Mutating a minibinder against an N-acetyltransferase domain

The target was an N-acetyltransferase domain-containing protein from the Terrabacteria group.

Target sequence, possibly one domain of the full protein: MSQAPPIRVEVDGSRQHLEDAARIWAEATAVRDRESEIAPLALSREVIRAALDASPRSLLLVALDESECALGFVAAVPRPASGGDAKPVELTHVGVDPAVWGGGVGSTLLRSTADALRAEGFSRAFLEVYEDNERAVGLYERLGWRPTGAVHPHPRSGRALRDFTLEL

Starting binder sequence: LEELVKNLEDMTDEELLEFLEELKKEVDMPLYGLKISQIRQIAILIKSGYSPNKAVEKWYNHALVSSRI

In silico complex, binder last:
């Protein structure tokens, strides 16, 4: 049986999809925050570029359809070793094109990200998510992510950001 | 503030730090511990026409919250 997967995920070492990641981040952020104005692409590009430049071990992962169109991305940035974690890593940005939400792209992207991070020798992954984002929290929990117990209020809104972790 | 960042691509780290000091005079929240890249992110928003408080709020939400699935 020959079955082409509808989505493939790859490490984008050349950053050829940086502009796509920036677009996705700007659009997804606007939908999640219910903003009428999409952030300038230059901001999203600088945010993601700064994450990738924070370490030579930072990774950009991109989910692509069969036409090579970007559907989602993850920026992953190493953390300093701490608390018995020899090689911790943070998913600083996780975005899926709003046009394809609910189609399994997020779960495929996150599973492939975990596999890539294991292959790079990271020991544990971390992320922050708004506690009230029930869809994302549900997805992370189904994929094996667990709360660390740390909660950080957003400094202006007070919305709780909860830390999650995944053993790699 | 917008005039300070008109040529943002050419700004030095010292000019960005000067921009930050002027921004701090215009916003309702403390801004300390920022990396140069974060100052540049806020400057992009100022250059795009956001008011100082809106730029900082937009930057915080856009740059610091990791999940948009």
């Amino acid at each position: 049986m020959s079955q082409a997967p509808p989505i493939r995920v790859e490490v984008d070492g050349s950053r050829q999809h940086l502009e796509d990641a920036a677009r996705i981040w700007a659009e997804a952020t606007a939908v999640r925050d219910r903003e009428s104005e999409i952030a300038p692409l230059a901001l999203s590009r600088e945010v993601i570029r700064a994450a990738l430049d924070a370490s030579p071990r930072s990774l950009l992962l991109v989910a692509l359809d069969e036409s090579e169109c970007a559907l989602g991305f993850v920026a992953a940035v190493p953390r300093p070793a701490s608390g018995g974690d020899a090689k911790p890593v943070e998913l600083t940005h996780v975005g899926v094109d709003p046009a394809v939400w609910g189609g399994g792209v997020g779960s495929t992207l996150l599973r492939s990200t975990a596999d890539a991070l294991r292959a790079e020798g990271f020991s544990r992954a971390f992320l922050e998510v708004y506690e009230d984002n029930e869809r994302a929290v549900g997805l992370y929990e189904r994929l094996g992510w667990r709360p660390t117990g740390a909660v950080h209020p957003h400094p202006r809104s007070g919305r709780a950001l909860r830390d999650f972790t995944l053993e790699l | 503030l917008e005039e300070l960042v008109k040529n943002l691509e050419d700004m030095t780290d010292e000019e960005l730090l000067e921009f930050l000091e002027e921004l701090k005079k215009e916003v309702d929240m403390p801004l300390y511990g920022l990396k140069i890249s974060q100052i540049r992110q806020i400057a992009i928003l100022i250059k795009s026409g956001y008011s100082p408080n809106k730029a900082v709020e937009k930057w915080y939400n856009h740059a610091l919250v990791s999940s948009r699935i």

All structures here were generated by a model, and all effects on binding were computed from them rather than measured.

1. The first mutant was L45→F, in the binder's third helix, where leucine rested against target P40 and L43. It scored far below the starting design. The model could no longer place the binder reliably, so there were no new contacts to inspect; the ring may have been too bulky for a patch that suited leucine.

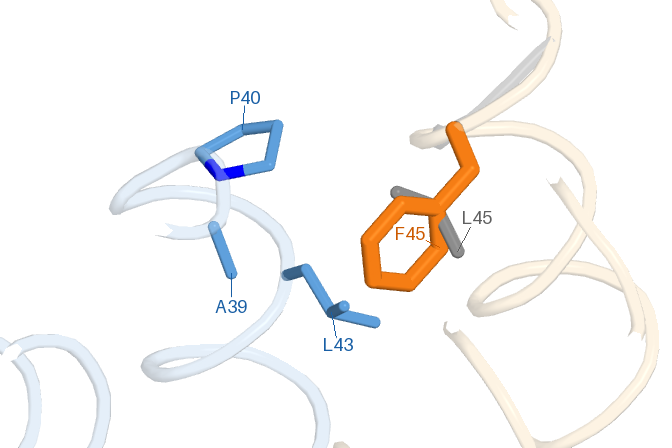
L45→F overlaid on the earlier pose near target A39, P40 and L43, with the old side chain gray, the new one orange and target residues blue. Dashes in these pictures mark polar contacts in a single prediction; the text goes by what most predictions agree on, which may be fewer bonds.

2. H62→F changed a fourth-helix histidine that lay among target W25, A26, T29 and L43 and hydrogen-bonded to S44. Predicted affinity decreased. Phenylalanine kept those neighbors and added target A39 and V47, but its ring cannot make the bond to S44, and the extra packing probably did not repay that loss.

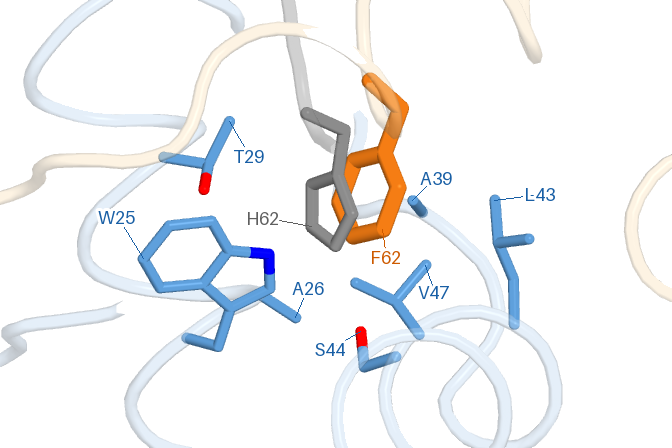
H62→F among target W25, A26, T29, A39, L43, S44 and V47.

3. R68→F/I69→K altered the binder's tail. Arginine had lain along target W25, A28, T29 and R32, pairing backbones with V94, while isoleucine touched V94, V96, L110, L139 and Y140. The calculation favored the pair, which became the running best. F68 took over part of isoleucine's site, against target V94, V96 and L139, and its backbone bonded to N133; K69 moved to target W101. An aromatic ring plausibly suited this hydrophobic pocket, though neither mutation was tested alone.

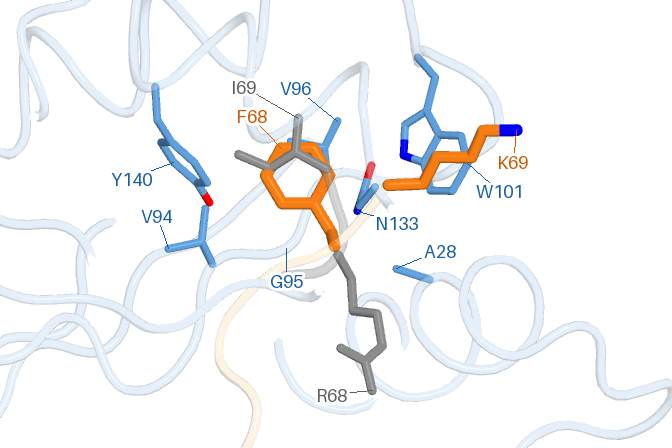
R68→F/I69→K with target V94, V96, W101, N133 and Y140.

4. H62→F was next made alongside the new tail, where histidine hydrogen-bonded to both T29 and S44 of the target. The mutant scored below the running best. Phenylalanine spread over more of the target but gave up both bonds, and binder A63 lost touch with target V47. Lost polar contacts were again a likely cost.

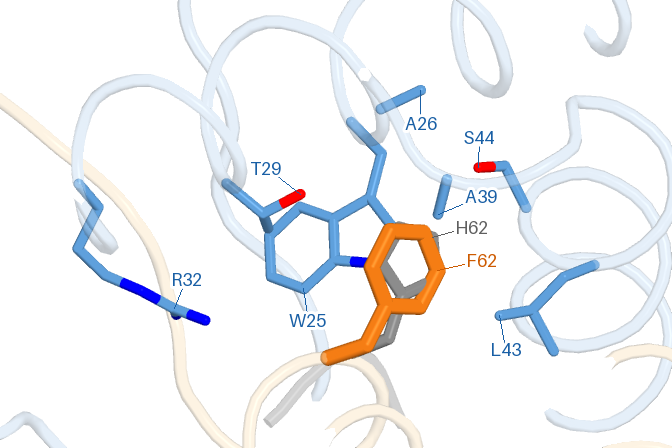
H62→F beside target W25, T29, A39, L43 and S44.

5. H62→W/V65→P replaced the same histidine along with a tail valine that touched target Y130 and L161. Predicted affinity increased, and both mutations were carried forward. Tryptophan kept the backbone bond to target W25 but lay against a different surface, E37, I38, A39 and P40, while still touching L43. Proline met target T92, and binder Y50 and K58 gained polar contacts with target E37. Reaching this target loop may have helped, as may a stiffer tail.

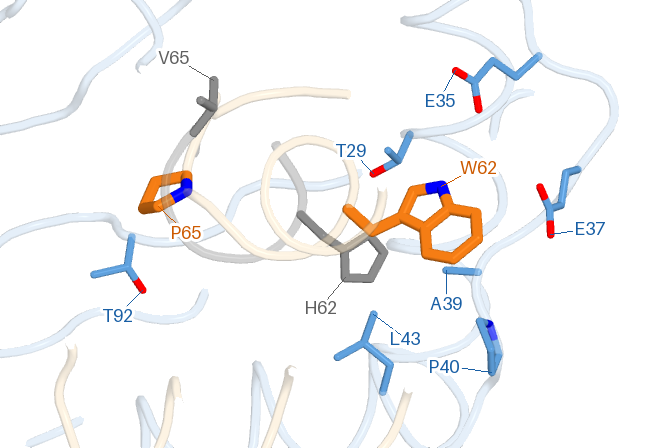
H62→W/V65→P with target E37, A39, P40, L43 and T92.

6. Q41→N/K58→R/A63→I spanned two helices. Glutamine had touched target L43, E46 and V47, lysine formed salt bridges with E35 and E37, and alanine's backbone bonded to H93. By the model, this mutant was far less likely to bind. No dependable pose emerged; crowding by the branched isoleucine was one possible cause.

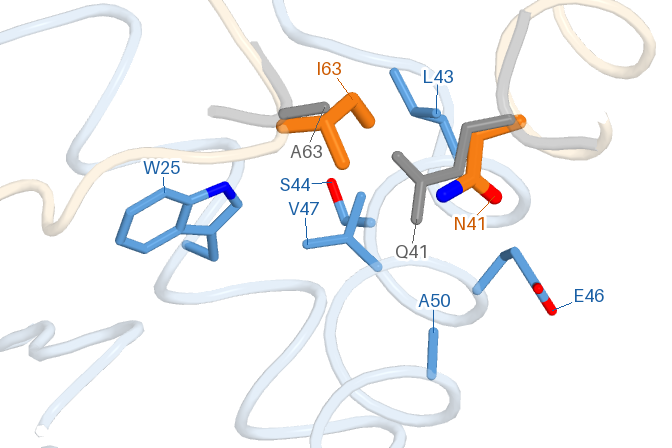
Q41→N and A63→I overlaid on the earlier pose near target W25, L43, E46 and V47.

7. In Y50→A/E57→F/K69→G, the old tyrosine had hydrogen-bonded to target E37, the glutamate had a salt bridge with R156, and the lysine by now paired backbones with V94. Predicted affinity decreased sharply. A50 made no lasting contact, F57 leaned on target R156 without a charge to offer, and G69 only grazed the hydrophobic pocket. Polar interactions vanished at every mutated site, probably outweighing new ones elsewhere.

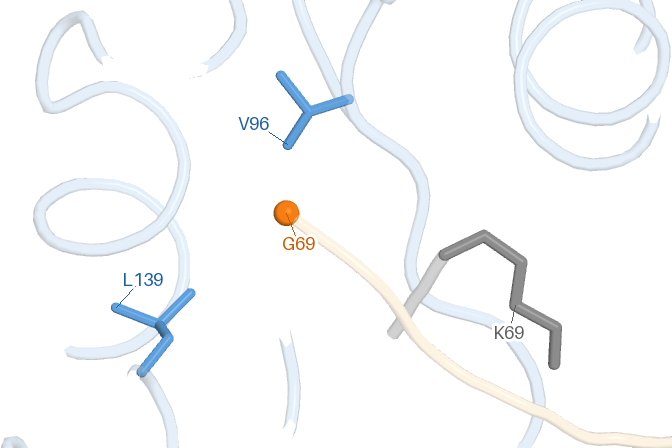
K69→G near target V96 and L139, with the old binder overlaid on the new pose.

8. L64→G removed a side chain just past the fourth helix that had rested on target P155. The mutant scored above the running best and replaced it. Glycine merely brushed target W25 and R32, and binder S66 and S67 lost hydrogen bonds, so the contacts did not explain the gain. Perhaps glycine's flexible backbone eased the turn from helix into tail.

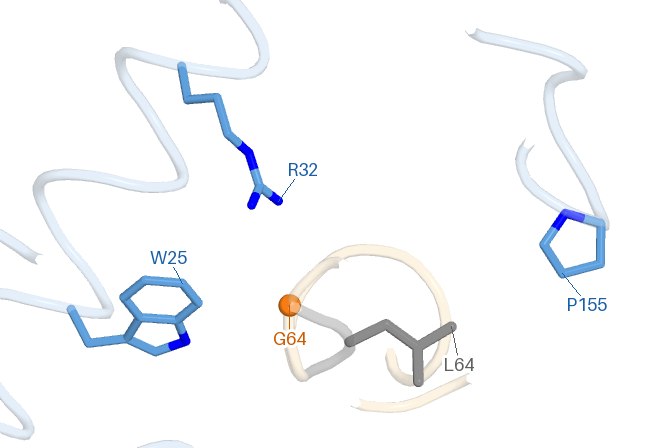
L64→G with target W25, R32 and P155.

9. L45→F returned on this newer background, with leucine still against target P40 and L43. The calculation strongly disfavored it. Once more the binder had no trustworthy placement, suggesting that this spot tolerated the ring poorly with either version of the tail.

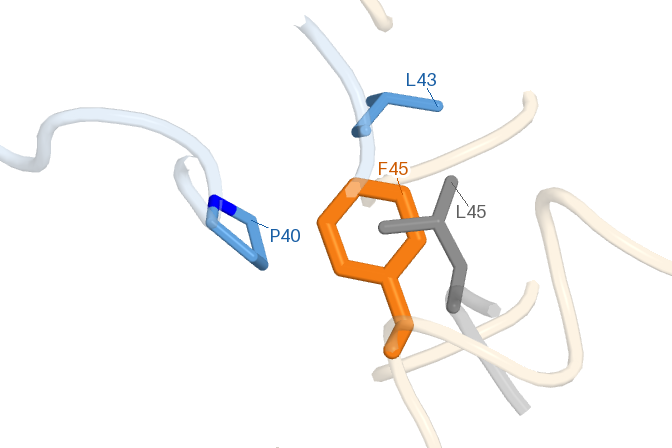
L45→F beside target P40 and L43.

10. W62→D put a small acid in place of the tryptophan that covered target E37 through P40 and L43. Predicted affinity decreased steeply, and the model settled on no clear pose. Aspartate would supply little of the ring's nonpolar surface and would bring negative charge near target E37.

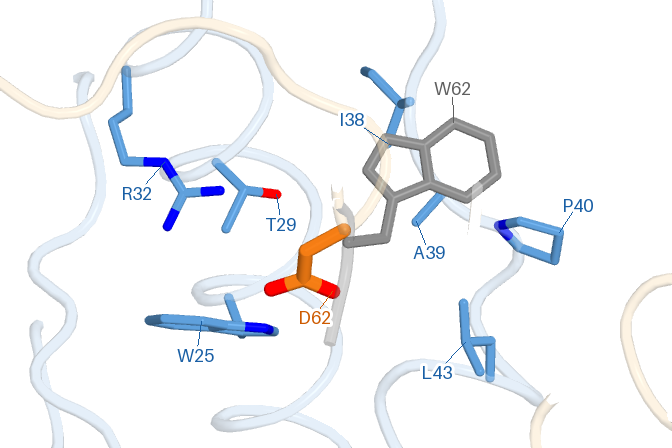
W62→D overlaid on the earlier pose near target W25, I38, A39, P40 and L43.

11. S37→T/A63→E changed a third-helix serine that skimmed target E46 and A50, and the alanine whose backbone bonded to H93. The pair scored far below the running best. T37 gained a hydrogen bond to target E46, but E63 sat against target V47 without the H93 bond, and binder N61 and W62 lost their backbone bonds too. A larger, charged residue beside valine probably displaced the end of the helix.

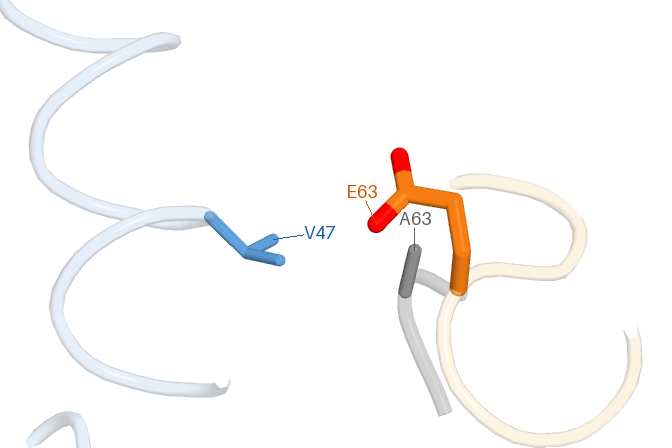
A63→E next to target V47.

12. D28→S/N61→D/S67→D changed two loop residues with no lasting target contact, plus N61, whose backbone bonded to target R32. By the model, the mutant was more likely to bind, and it became the running best. S28 stayed out of contact. D61 formed a salt bridge with target R156, despite sitting near the acidic D33 and E35. D67 bridged to target R32, hydrogen-bonded to N133 and paired backbones with V94. Matching the arginines with acids was the likely benefit, although the contributions could not be separated.

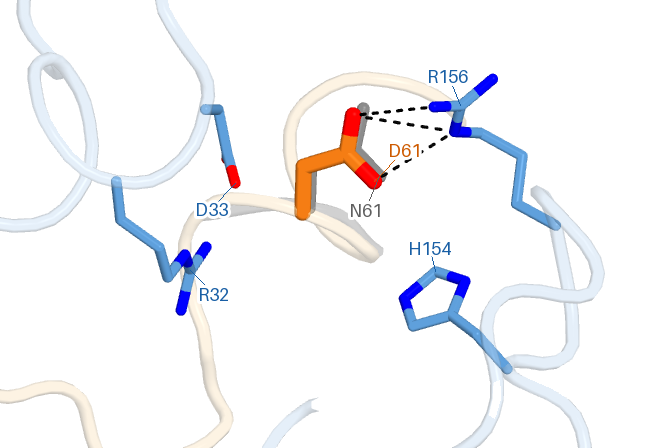
N61→D among target R32, D33, H154 and R156.

13. R40→V/Y50→D/D61→Q replaced the binder residues that touched target E46, hydrogen-bonded to E37 and bridged to R156, respectively. It was heavily disfavored by the calculation, and its placement was uncertain. Glutamine would forfeit the salt bridge, while D50 might repel target E37.

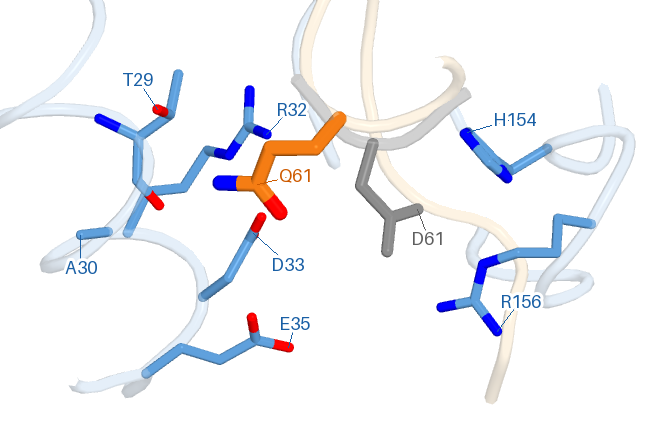
D61→Q overlaid on the earlier pose near target R32, D33, E35 and R156.

14. Y50→R/D67→W/F68→H altered the tyrosine on target E37, the aspartate on R32, and the phenylalanine now surrounded by V94, V96, G106, L110, L139 and Y140. Predicted affinity decreased. R50 made a salt bridge with target E37, but W67 shifted to target T92, H93 and E128, and H68 made only glancing contacts. Vacating the pocket and losing the R32 bridge probably cost more than the new contacts returned.

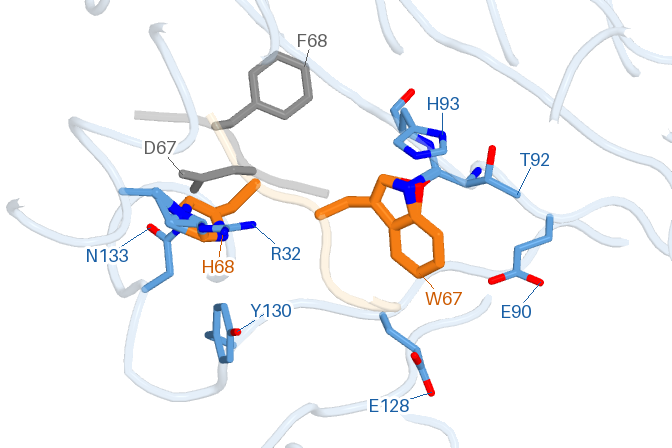
D67→W and F68→H with target R32, T92, H93, E128 and N133.

15. S37→T/P65→A/S66→G changed a serine at the interface's edge near target A50, the proline on E128, Y130 and L161, and a serine on H93 and V94. This mutant scored below the running best. T37 touched target A50, but A65 and G66 made little contact, and binder D61 and A63 lost their backbone bonds. A looser tail may have held its neighbors less precisely.

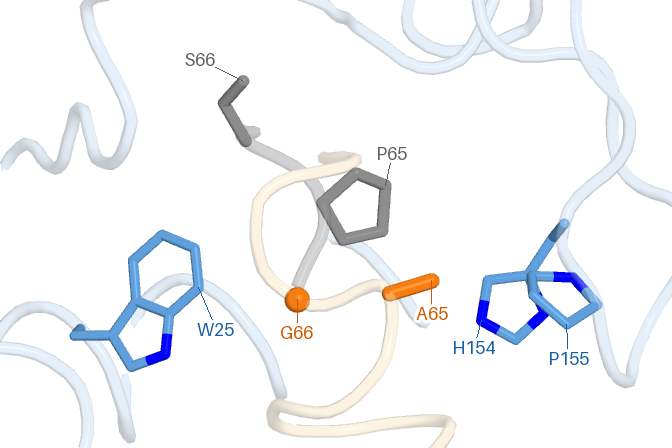
P65→A and S66→G near target W25, H154 and P155, with the old binder overlaid on the new pose.

16. A63→K changed only the alanine whose backbone bonded to target H93. The model rated it far less likely to bind. Lysine just brushed target W25, V47 and H93, the backbone bond disappeared, and binder Y60 stopped packing against target H154. Together with the isoleucine and glutamate mutants, this suggested a limit on size, whatever the charge.

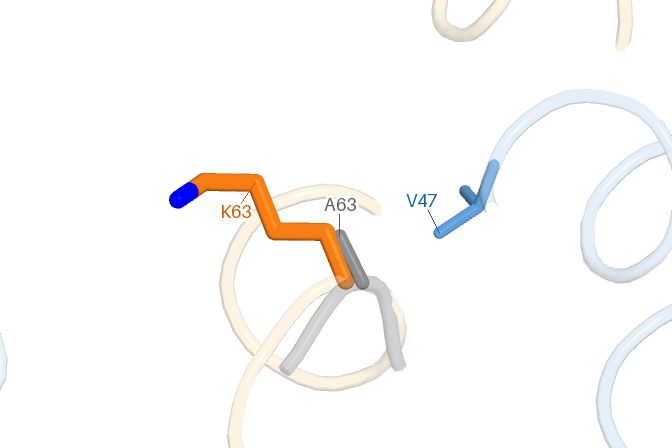
A63→K next to target V47.

17. M29→I/Y50→F/Y60→R replaced a methionine on target R156, the tyrosine bonded to E37, and another tyrosine lying across H154, P155 and R156. A large decrease in predicted affinity followed. I29 lost steady contact, F50 lacked the hydroxyl for target E37, and R60 engaged only target R156, hydrogen-bonding to its backbone. Thinner coverage of both target loops was a plausible cause.

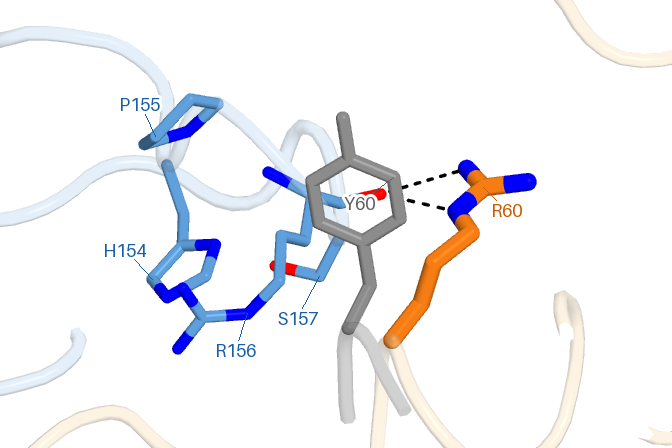
Y60→R with target H154, P155, R156 and S157.

18. W62→Y/F68→N exchanged the tryptophan on target E37 through P40 and the phenylalanine in the hydrophobic pocket. It scored far below the running best. Tyrosine went back to the original histidine's site, bonding to target S44, while N68 found no stable partner. Restoring that bond apparently could not offset an emptied pocket and reduced contact with the loop.

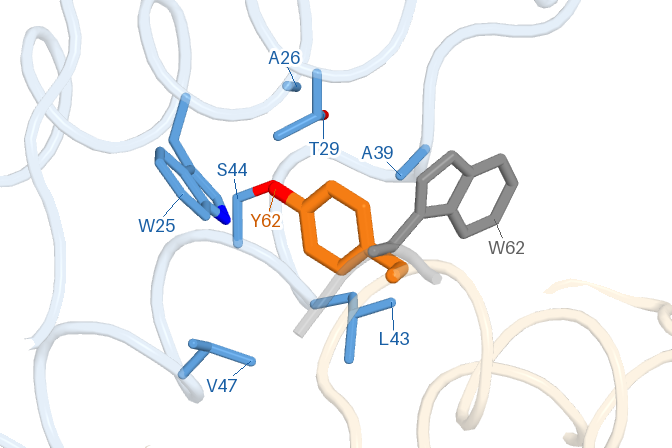
W62→Y among target W25, A26, T29, A39, L43, S44 and V47.

19. K58→H/A63→L/K69→W changed the lysine bridging target E35 and E37, the alanine at H93, and the terminal lysine on W101. The calculation strongly disfavored the combination and gave no reliable pose. Another enlargement at position 63 fitted the earlier pattern, but lost salt bridges or the bulky terminus could also have contributed.

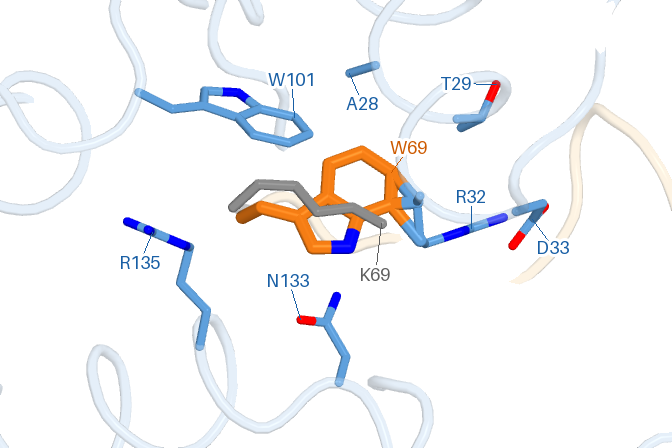
K69→W with target R32, D33, W101, N133 and R135.

The best design overall was mutant 12, which scored far above the start and had a confidently predicted interface. It carried D28→S/N61→D/H62→W/L64→G/V65→P/S67→D/R68→F/I69→K.

Final binder sequence: LEELVKNLEDMTDEELLEFLEELKKEVSMPLYGLKISQIRQIAILIKSGYSPNKAVEKWYDWAGPSDFK

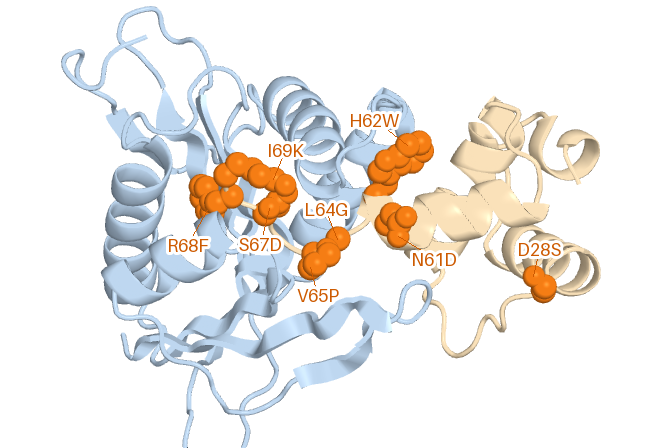
The final complex, with the target pale blue, the binder pale orange and side chains that differ from the start as orange spheres.

Against this target, the predictions favored a binder whose fourth helix and tail carried two aromatic anchors: tryptophan at 62 against the target's E37 to P40 loop, and phenylalanine at 68 in the pocket lined by V94, V96, L110, L139 and Y140. Around them, the favored design matched charges, with acids at 61 and 67 facing target R156 and R32, and lysine at 58 facing E35 and E37. It also kept tyrosines at 50, bonding to target E37, and at 60, covering H154 through R156. Most of these preferences came from combined mutations, so individual credit remained uncertain.

The calculation also favored a particular exit from the helix: a small alanine at 63, glycine at 64 and, on less direct evidence, proline at 65. Single mutations argued against phenylalanine in place of leucine at 45, phenylalanine or aspartate at 62, and lysine at 63. Every mutant that enlarged position 63 or replaced F68 with a polar residue scored below the running best.